# Designing a minibinder against a Planctomycetota BFN domain

The starting design is a 68-residue minibinder that lays its first strand alongside a strand of the target, a BFN domain-containing protein from Planctomycetota.

Target sequence: MSKDGQQDKFRLGFLTEIRIGERGYVGGLLVTNHLGRPLEFQCTAPVKPNRTQEILYGPTLETFLLAELIGRTLVEKIGVKPHLVLVEREELLELRRHINVPVACLVESLPSDQAGIGLGRQSVIWHSEFKDDGTTIKEGTKCITADADLSEPFQRVRDALSEALGTGSPPQTPTANPAPTNRDAA

Starting binder sequence: NVEPEGPFGPGTIKIIMIIDEDASLEEIKEEIKEFAEFLFENNPKLEKLTFRFEYKGKKYKEEIERKN

Backbone model:
Amino acid sequence: MSKDGQQDKFRLGFLTEIRIGERGYVGGLLVTNHLGRPLEFQCTAPVKPNRTQEILYGPTLETFLLAELIGRTLVEKIGVKPHLVLVEREELLELRRHINVPVACLVESLPSDQAGIGLGRQSVIWHSEFKDDGTTIKEGTKCITADADLSEPFQRVRDALSEALGTGSPPQTPTANPAPTNRDAA
Amino acid sequence: NVEPEGPFGPGTIKIIMIIDEDASLEEIKEEIKEFAEFLFENNPKLEKLTFRFEYKGKKYKEEIERKN
């Protein structure tokens, strides 16, 4: 253990995924310290729903796959634990129900009627049912500089997954499931 | 003092599998074989794959090397 605590002030997890055609989703989790230095990176094999899951989850299937199956597994298996897990889509805040660390969603700007804070060059919101997470997030992220670009690490994760899995083209556009959840942004 | 740990090295990929608990171990190993073949076909420099998973409370590690 280090007495200087330099790399232990606060650790961020960046959780995202790529789709590999019909094989499904591959998830990635990058954990960094407060300065953005990588500490650990883990990925999954492709995850595809079985027929029962497709039927039971319906329009919530993608959230189940990305949050409950992929996100929970990666957070549970990673050795260097994040203090805060960041996601890029609001529906993935549901991950918070399955792990013991706060989850926040990166947004471009805070809606006036929603709890959140500025973080680096972006803003974050968290799950409305976990109101105490706001205090934890605010206190822990004080060491993050205002000029930090918190969207950039997600692209690094996706790039690493794509390079390692040989998907030089983007994963096939799976337009068979039109899920326009982002159209209902408040 | 902490070195990054990741799934990718020279000619090697390490992968966490998420297991359908209704699958048999034989079905899991067949899925590994099929995905390994896909990765080897799409990554000419790839020589070795390591799959890690838990199944019915036990931890497994399957290593597959490219065949000549």
């Amino acid at each position: 253990m280090s007495k200087d605590g330099q790399q232990d002030k606060f650790r961020l997890g960046f959780l995202t995924e790529i789709r590999i055609g019909e094989r499904g989703y591959v998830g990635g989790l990058l954990v960094t310290n407060h300065l953005g230095r990588p500490l650990e990176f883990q990925c999954t094999a492709p995850v595809k729903p079985n027929r029962t899951q497709e039927i039971l989850y319906g329009p919530t299937l993608e959230t189940f796959l990305l949050a409950e199956l992929i996100g929970r597994t990666l957070v549970e298996k990673i050795g260097v634990k994040p203090h805060l897990v960041l996601v890029e889509r609001e529906e993935l805040l549901e991950l918070r129900r399955h792990i013991n660390v706060p989850v926040a969603c990166l947004v471009e700007s805070l809606p006036s009627d929603q709890a959140g804070i500025g973080l680096g060059r972006q803003s974050v919101i968290w799950h409305s049912e976990f109101k105490d997470d706001g205090t934890t997030i605010k206190e822990g992220t004080k060491c993050i500089t205002a000029d930090a670009d918190l969207s950039e690490p997600f692209q690094r994760v996706r790039d690493a997954l794509s390079e390692a899995l040989g998907t030089g083209s983007p994963p096939q556009t799976p337009t068979a499931n039109p899920a326009p959840t982002n159209r209902d942004a408040a | 003092n902490v070195e990054p740990e990741g799934p990718f090295g020279p000619g090697t990929i390490k992968i966490i599998m998420i297991i359908d608990e209704d699958a048999s171990l034989e079905e899991i190993k067949e899925e590994i074989k099929e995905f390994a073949e896909f990765l080897f076909e799409n990554n000419p420099k790839l020589e070795k794959l390591t799959f890690r998973f838990e199944y019915k409370g036990k931890k497994y590690k399957e290593e597959i090397e490219r065949k000549n």

Binder I16 anchors the pairing through backbone hydrogen bonds to target C43 and A45. Nearby, binder I15 rests on target T44 and A45, and binder I18 sits among target T44, V47, L69, I70 and T73. Binder P7 and F8 cover target F41 and C43, the binder's first helix meets target R23, P46 and L165, and binder E54 forms a salt bridge with target K77.

All structures and effects described here are computational predictions, judged at the interface, and none is measured. Each candidate carries substitutions in the binder and is compared with the incumbent, the best design so far.

## 1. D20L/L39N

D20L/L39N is predicted to make a poorer binder than the incumbent. Binder D20, in a loop, hydrogen-bonds to target N50, which a leucine side chain cannot do. Binder L39, in the first helix, lies against target L165, a nonpolar partner less suited to asparagine. The candidate has no reliable pose, and either substitution could be responsible.

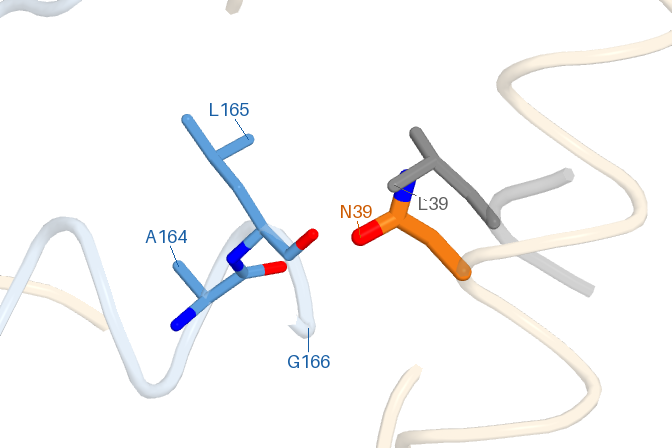
L39N near target A164, L165 and G166, with the old side chain in gray, the new one in orange and target residues in blue. Each close-up shows one of several predicted models, with close polar atoms joined by dashes; some don't hold up in repeat predictions, and the text doesn't count them.

## 2. I18M

With I18M, predicted affinity diminishes. The isoleucine, just past the binder's first strand, fills the largely nonpolar patch around target V47, L69 and I70, whereas the methionine version finds no dependable placement. Methionine is also hydrophobic but is longer and more flexible, which suggests that shape matters here.

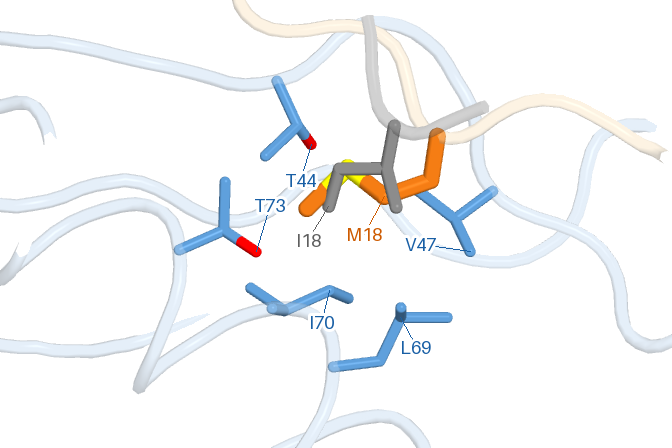
I18M beside target T44, V47, L69, I70 and T73.

## 3. E5N/E34M

The E5N/E34M candidate is expected to bind about as well as the incumbent. Binder E5, in the N-terminal loop, only grazes target L39, and asparagine makes no lasting contact. Helix position 34 stays off the target with either side chain. Binder F35 and F38 pick up contact with target L165, without net benefit, and the substitutions are not kept.

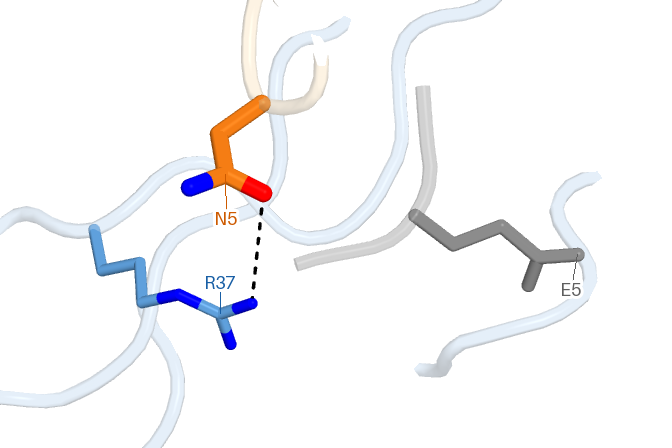
E5N near target R37, with the old binder superimposed on the new pose.

## 4. D20L/N42A

Modelled with the target, D20L/N42A appears to be a weaker binder. The hydrogen bond from binder D20 to target N50 is again forfeited, while binder N42, in the first helix, has no stable contact to lose. No convincing pose emerges. D20L, shared with candidate 1, is the natural suspect, but it is not tested alone.

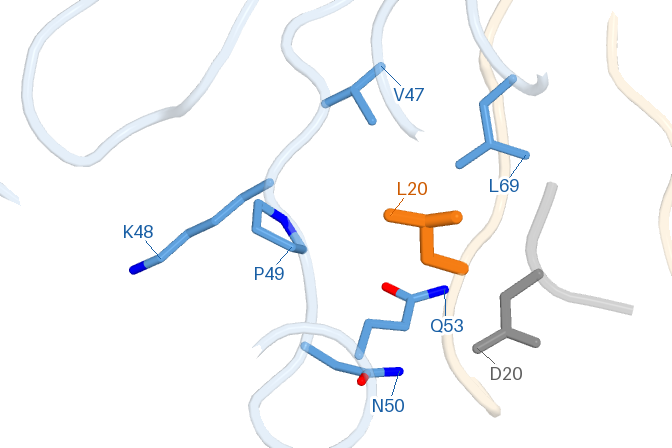
D20L among target V47, P49, N50, Q53 and L69.

## 5. N43L

N43L is predicted to destabilize binding. The asparagine, in the loop after the binder's first helix, brushes target E163 through G166. Leucine retains only a faint touch on target A164, and the binder shifts. The added hydrophobic surface seems to find nowhere to settle.

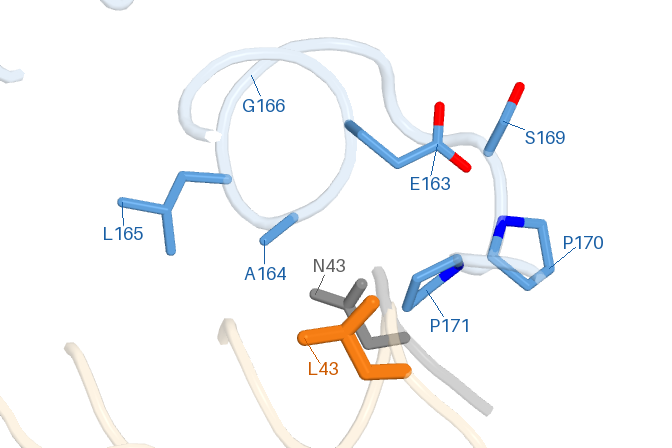
N43L beside target E163, A164, L165 and G166.

## 6. E5L

Introduced into the incumbent, E5L produces no net change in computed binding. Where glutamate skims target L39, leucine packs against target P38, and binder F35 gains contact with target L165. As in candidate 3, position 5 appears tolerant and peripheral. The starting design remains the incumbent.

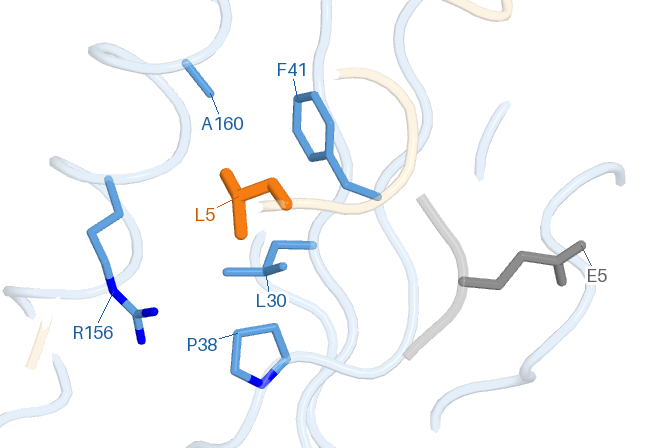
E5L near target P38 and F41, with the old binder superimposed on the new pose.

## 7. M17E

M17E is predicted to make a much poorer binder, and the candidate has no trustworthy pose. Binder M17 makes only glancing contact with target A45, too little to explain so large an effect. It does belong to the pairing strand, however, where a charge might be costly to bury or might unsettle the binder's own fold.

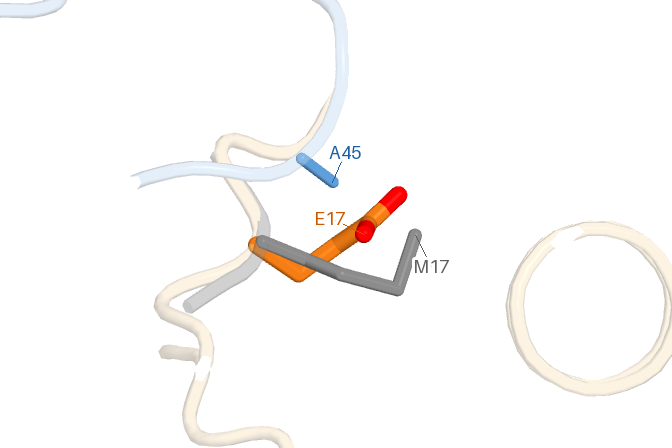
M17E beside target A45.

## 8. I18K

Predicted affinity falls sharply with I18K. The isoleucine's packing against target T44, V47, L69, I70 and T73 gives way to a complex that cannot be placed with confidence. Lysine is long and flexible like methionine, and it also brings a charge to a patch with no acidic partner, which may explain its greater cost.

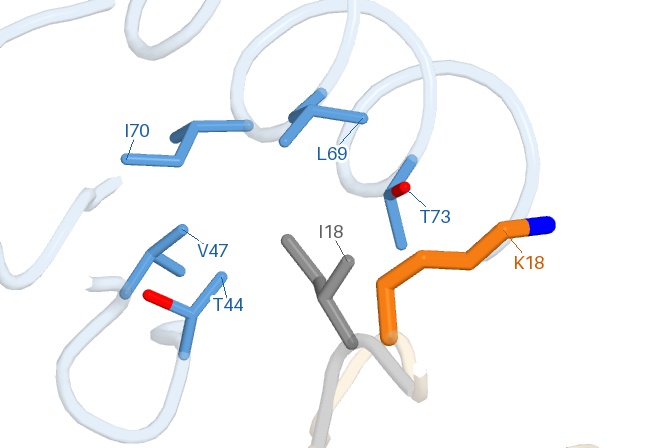
I18K near target T44, V47, L69, I70 and T73, with the variant superimposed on the earlier design's pose.

## 9. G6F/I18W

The G6F/I18W candidate is expected to bind far less avidly than the incumbent. Binder G6 lightly touches target F41, and phenylalanine there adds bulk and restricts the loop's backbone. Tryptophan may be too large for the space binder I18 occupies against target V47, L69 and I70. The pose is unresolved, and the two effects cannot be separated.

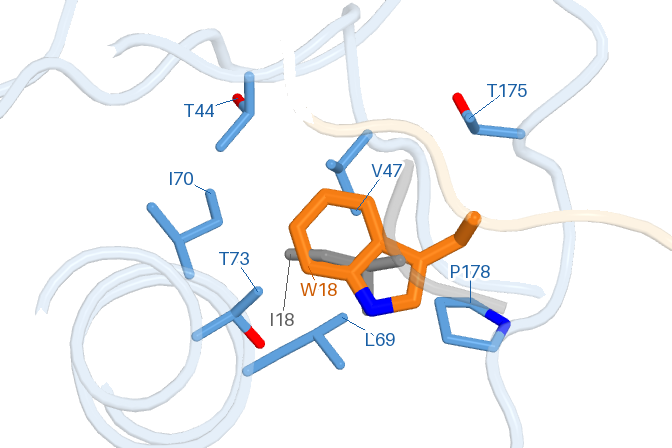
I18W among target T44, V47, L69, I70 and T73.

## 10. I13L/N43A

Modelled with the target, I13L/N43A appears to be a stronger binder. The pose shifts, and position 13 on the pairing strand trades target A164 for target C43. At binder position 43, alanine nestles against target A164, which asparagine only brushes, and binder F35 gains target L165. A small side chain plausibly allows a closer approach, although neither substitution can take sole credit. Both are carried forward in the new incumbent.

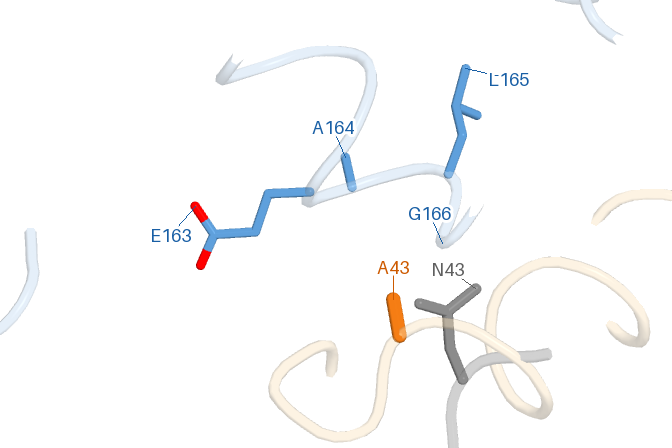
N43A beside target E163, A164, L165 and G166.

## 11. A43I

A43I is computed to destabilize binding. Isoleucine still contacts target A164, but the binder moves, so that its L13 leaves target C43 and its L39 leaves target L165. Together with N43L, this suggests that a bulky aliphatic side chain here disturbs the surrounding fit. Alanine stays.

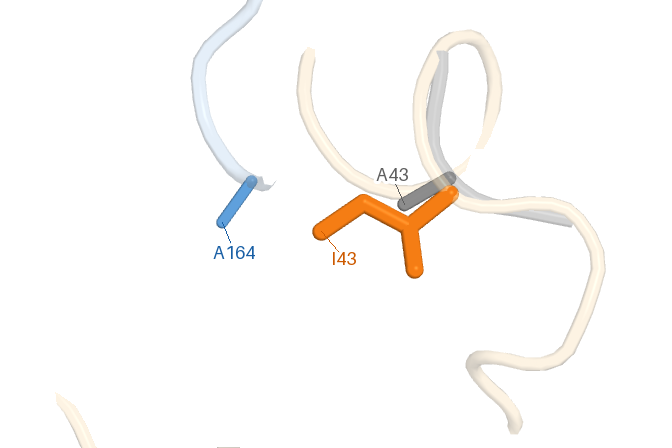
A43I against target A164, with the old binder superimposed on the new pose.

## 12. G9E/K59E

Introduced into the incumbent, G9E/K59E produces a predicted gain in binding. Loop position 9 has no steady contact before or after. On the binder's third strand, K59 is likewise unengaged, but E59 forms a salt bridge with target K77 as the pose adjusts. Reversing a charge near that lysine is the likelier explanation, though it is not isolated. Both substitutions join the incumbent.

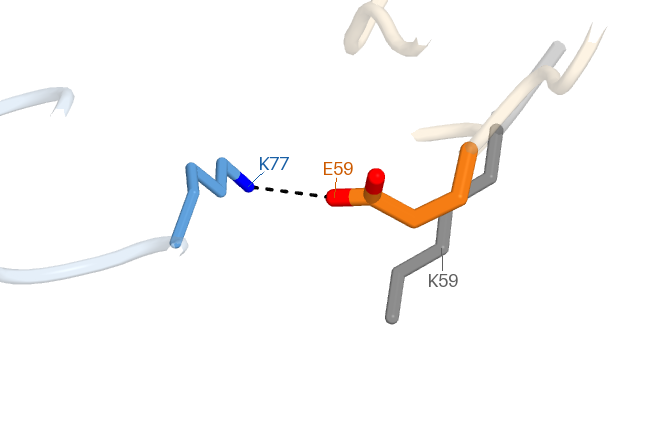
K59E beside target K77.

## 13. I18Y/N42S

I18Y/N42S is predicted to make a far poorer binder. Tyrosine keeps the isoleucine's contacts with target V47 and L69 but loses I70 and T73. Binder N42, which now rests on target G166, becomes a serine that only skims target E163, L165 and G166. The binder shifts, and its K14 loses a backbone hydrogen bond to target C43. An oversized ring may be prying the strands apart, though the serine could also contribute.

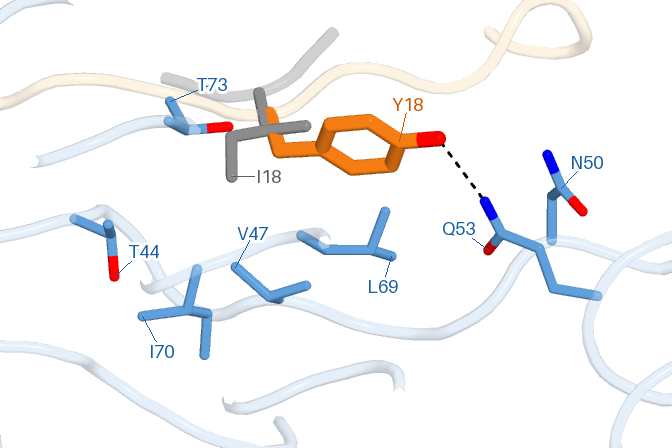
I18Y among target V47, L69, I70 and T73.

## 14. I15H

Predicted affinity drops steeply with I15H. Histidine contacts target T44 and A45 just as isoleucine does, but the binder is displaced. Its K14 loses the backbone bond to target C43, its L13 leaves that residue, and its A43 leaves target A164. New contacts from binder M17 to target A45 and binder F35 to target R23 do not compensate. A polar ring probably suits this spot less than isoleucine, whose β-branching also favors strands.

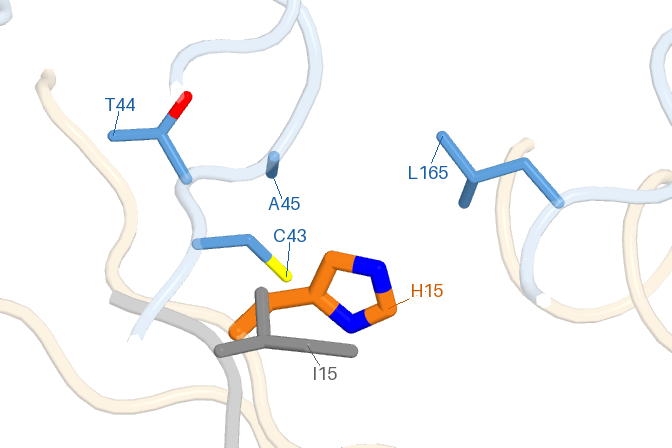
I15H beside target C43, T44, A45 and L165.

## 15. K45Y

The K45Y candidate is predicted to bind more avidly than the incumbent. The lysine, in the loop after the binder's first helix, hardly reaches target E163. Tyrosine packs against that residue and hydrogen-bonds to the backbone of target A164. In the adjusted pose, binder N42 also bonds to that backbone, binder L39 moves from target L165 to A164, and binder M17 settles on target A45. A ring with a polar tip seems well suited to this helix end, and K45Y is carried forward.

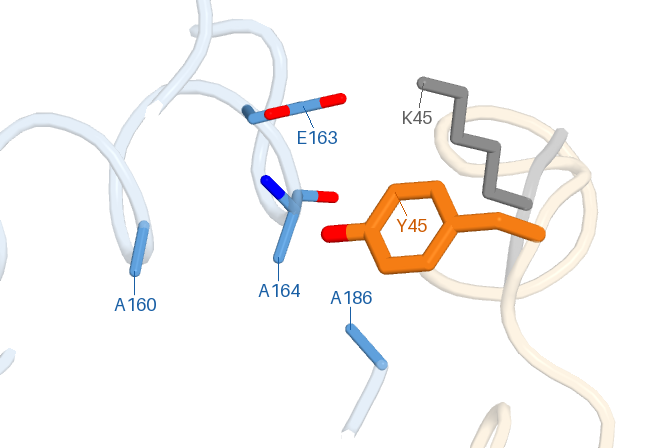
K45Y near target A160, E163 and A164.

## 16. P7L/D20E

Modelled in complex, P7L/D20E seems no different as a binder. Binder P7 lies on target L39 and E40, which leucine touches more loosely. Binder D20 no longer holds a steady contact, and glutamate adds none. The pose shifts and binder N42 loses its packing on target L165, with no evident net cost. The incumbent stands.

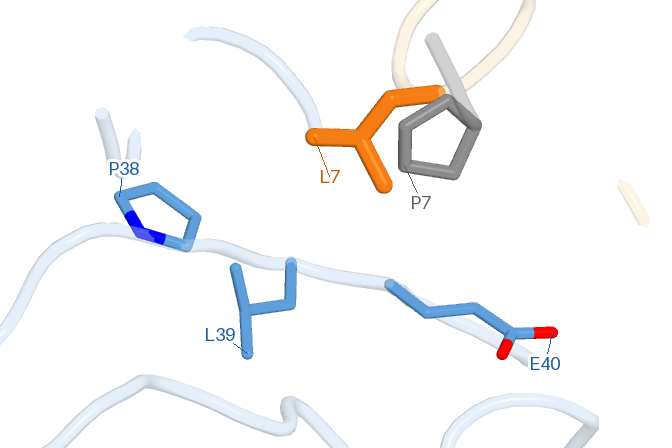
P7L beside target P38, L39 and E40.

## The resulting design

The best design is candidate 15, which carries G9E/I13L/N43A/K45Y/K59E. It has a confidently modelled interface and is predicted to bind far better than the starting design.

Final binder sequence: NVEPEGPFEPGTLKIIMIIDEDASLEEIKEEIKEFAEFLFENAPYLEKLTFRFEYKGKEYKEEIERKN

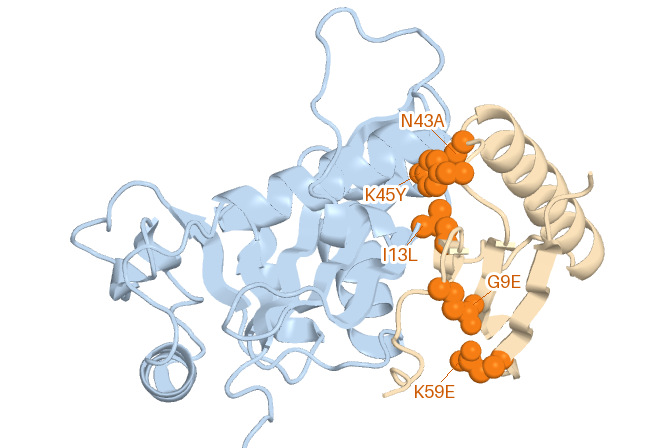
The whole final complex, with the target in pale blue, the binder in pale orange and side chains that differ from the start as orange spheres.

## What this target wants

The predictions favor an intact strand pairing, with the backbones of binder K14 and I16 bonded to target C43 and A45. Around it, they favor nonpolar side chains: leucine at binder position 13, isoleucine at 15, methionine at 17 and isoleucine at 18, facing target L69, I70 and T73. Histidine at 15 and charges at 17 or 18 are strongly disfavored. Even methionine at 18 costs predicted affinity, and both candidates with an aromatic there fare much worse, although each carries a second substitution.

Against target E163 to L165, the models favor hydrophobic packing from binder F35, F38 and L39, with hydrogen bonds to the target backbone from binder N42 and Y45. They prefer a small residue at binder position 43, where leucine and isoleucine are best avoided.

Near target K77, the favored design presents acidic side chains, binder E54 and E59. At the other edge, binder P7 and F8 cover target P38 to F41, while the substitutions tried at binder positions 5 and 34 make little predicted difference.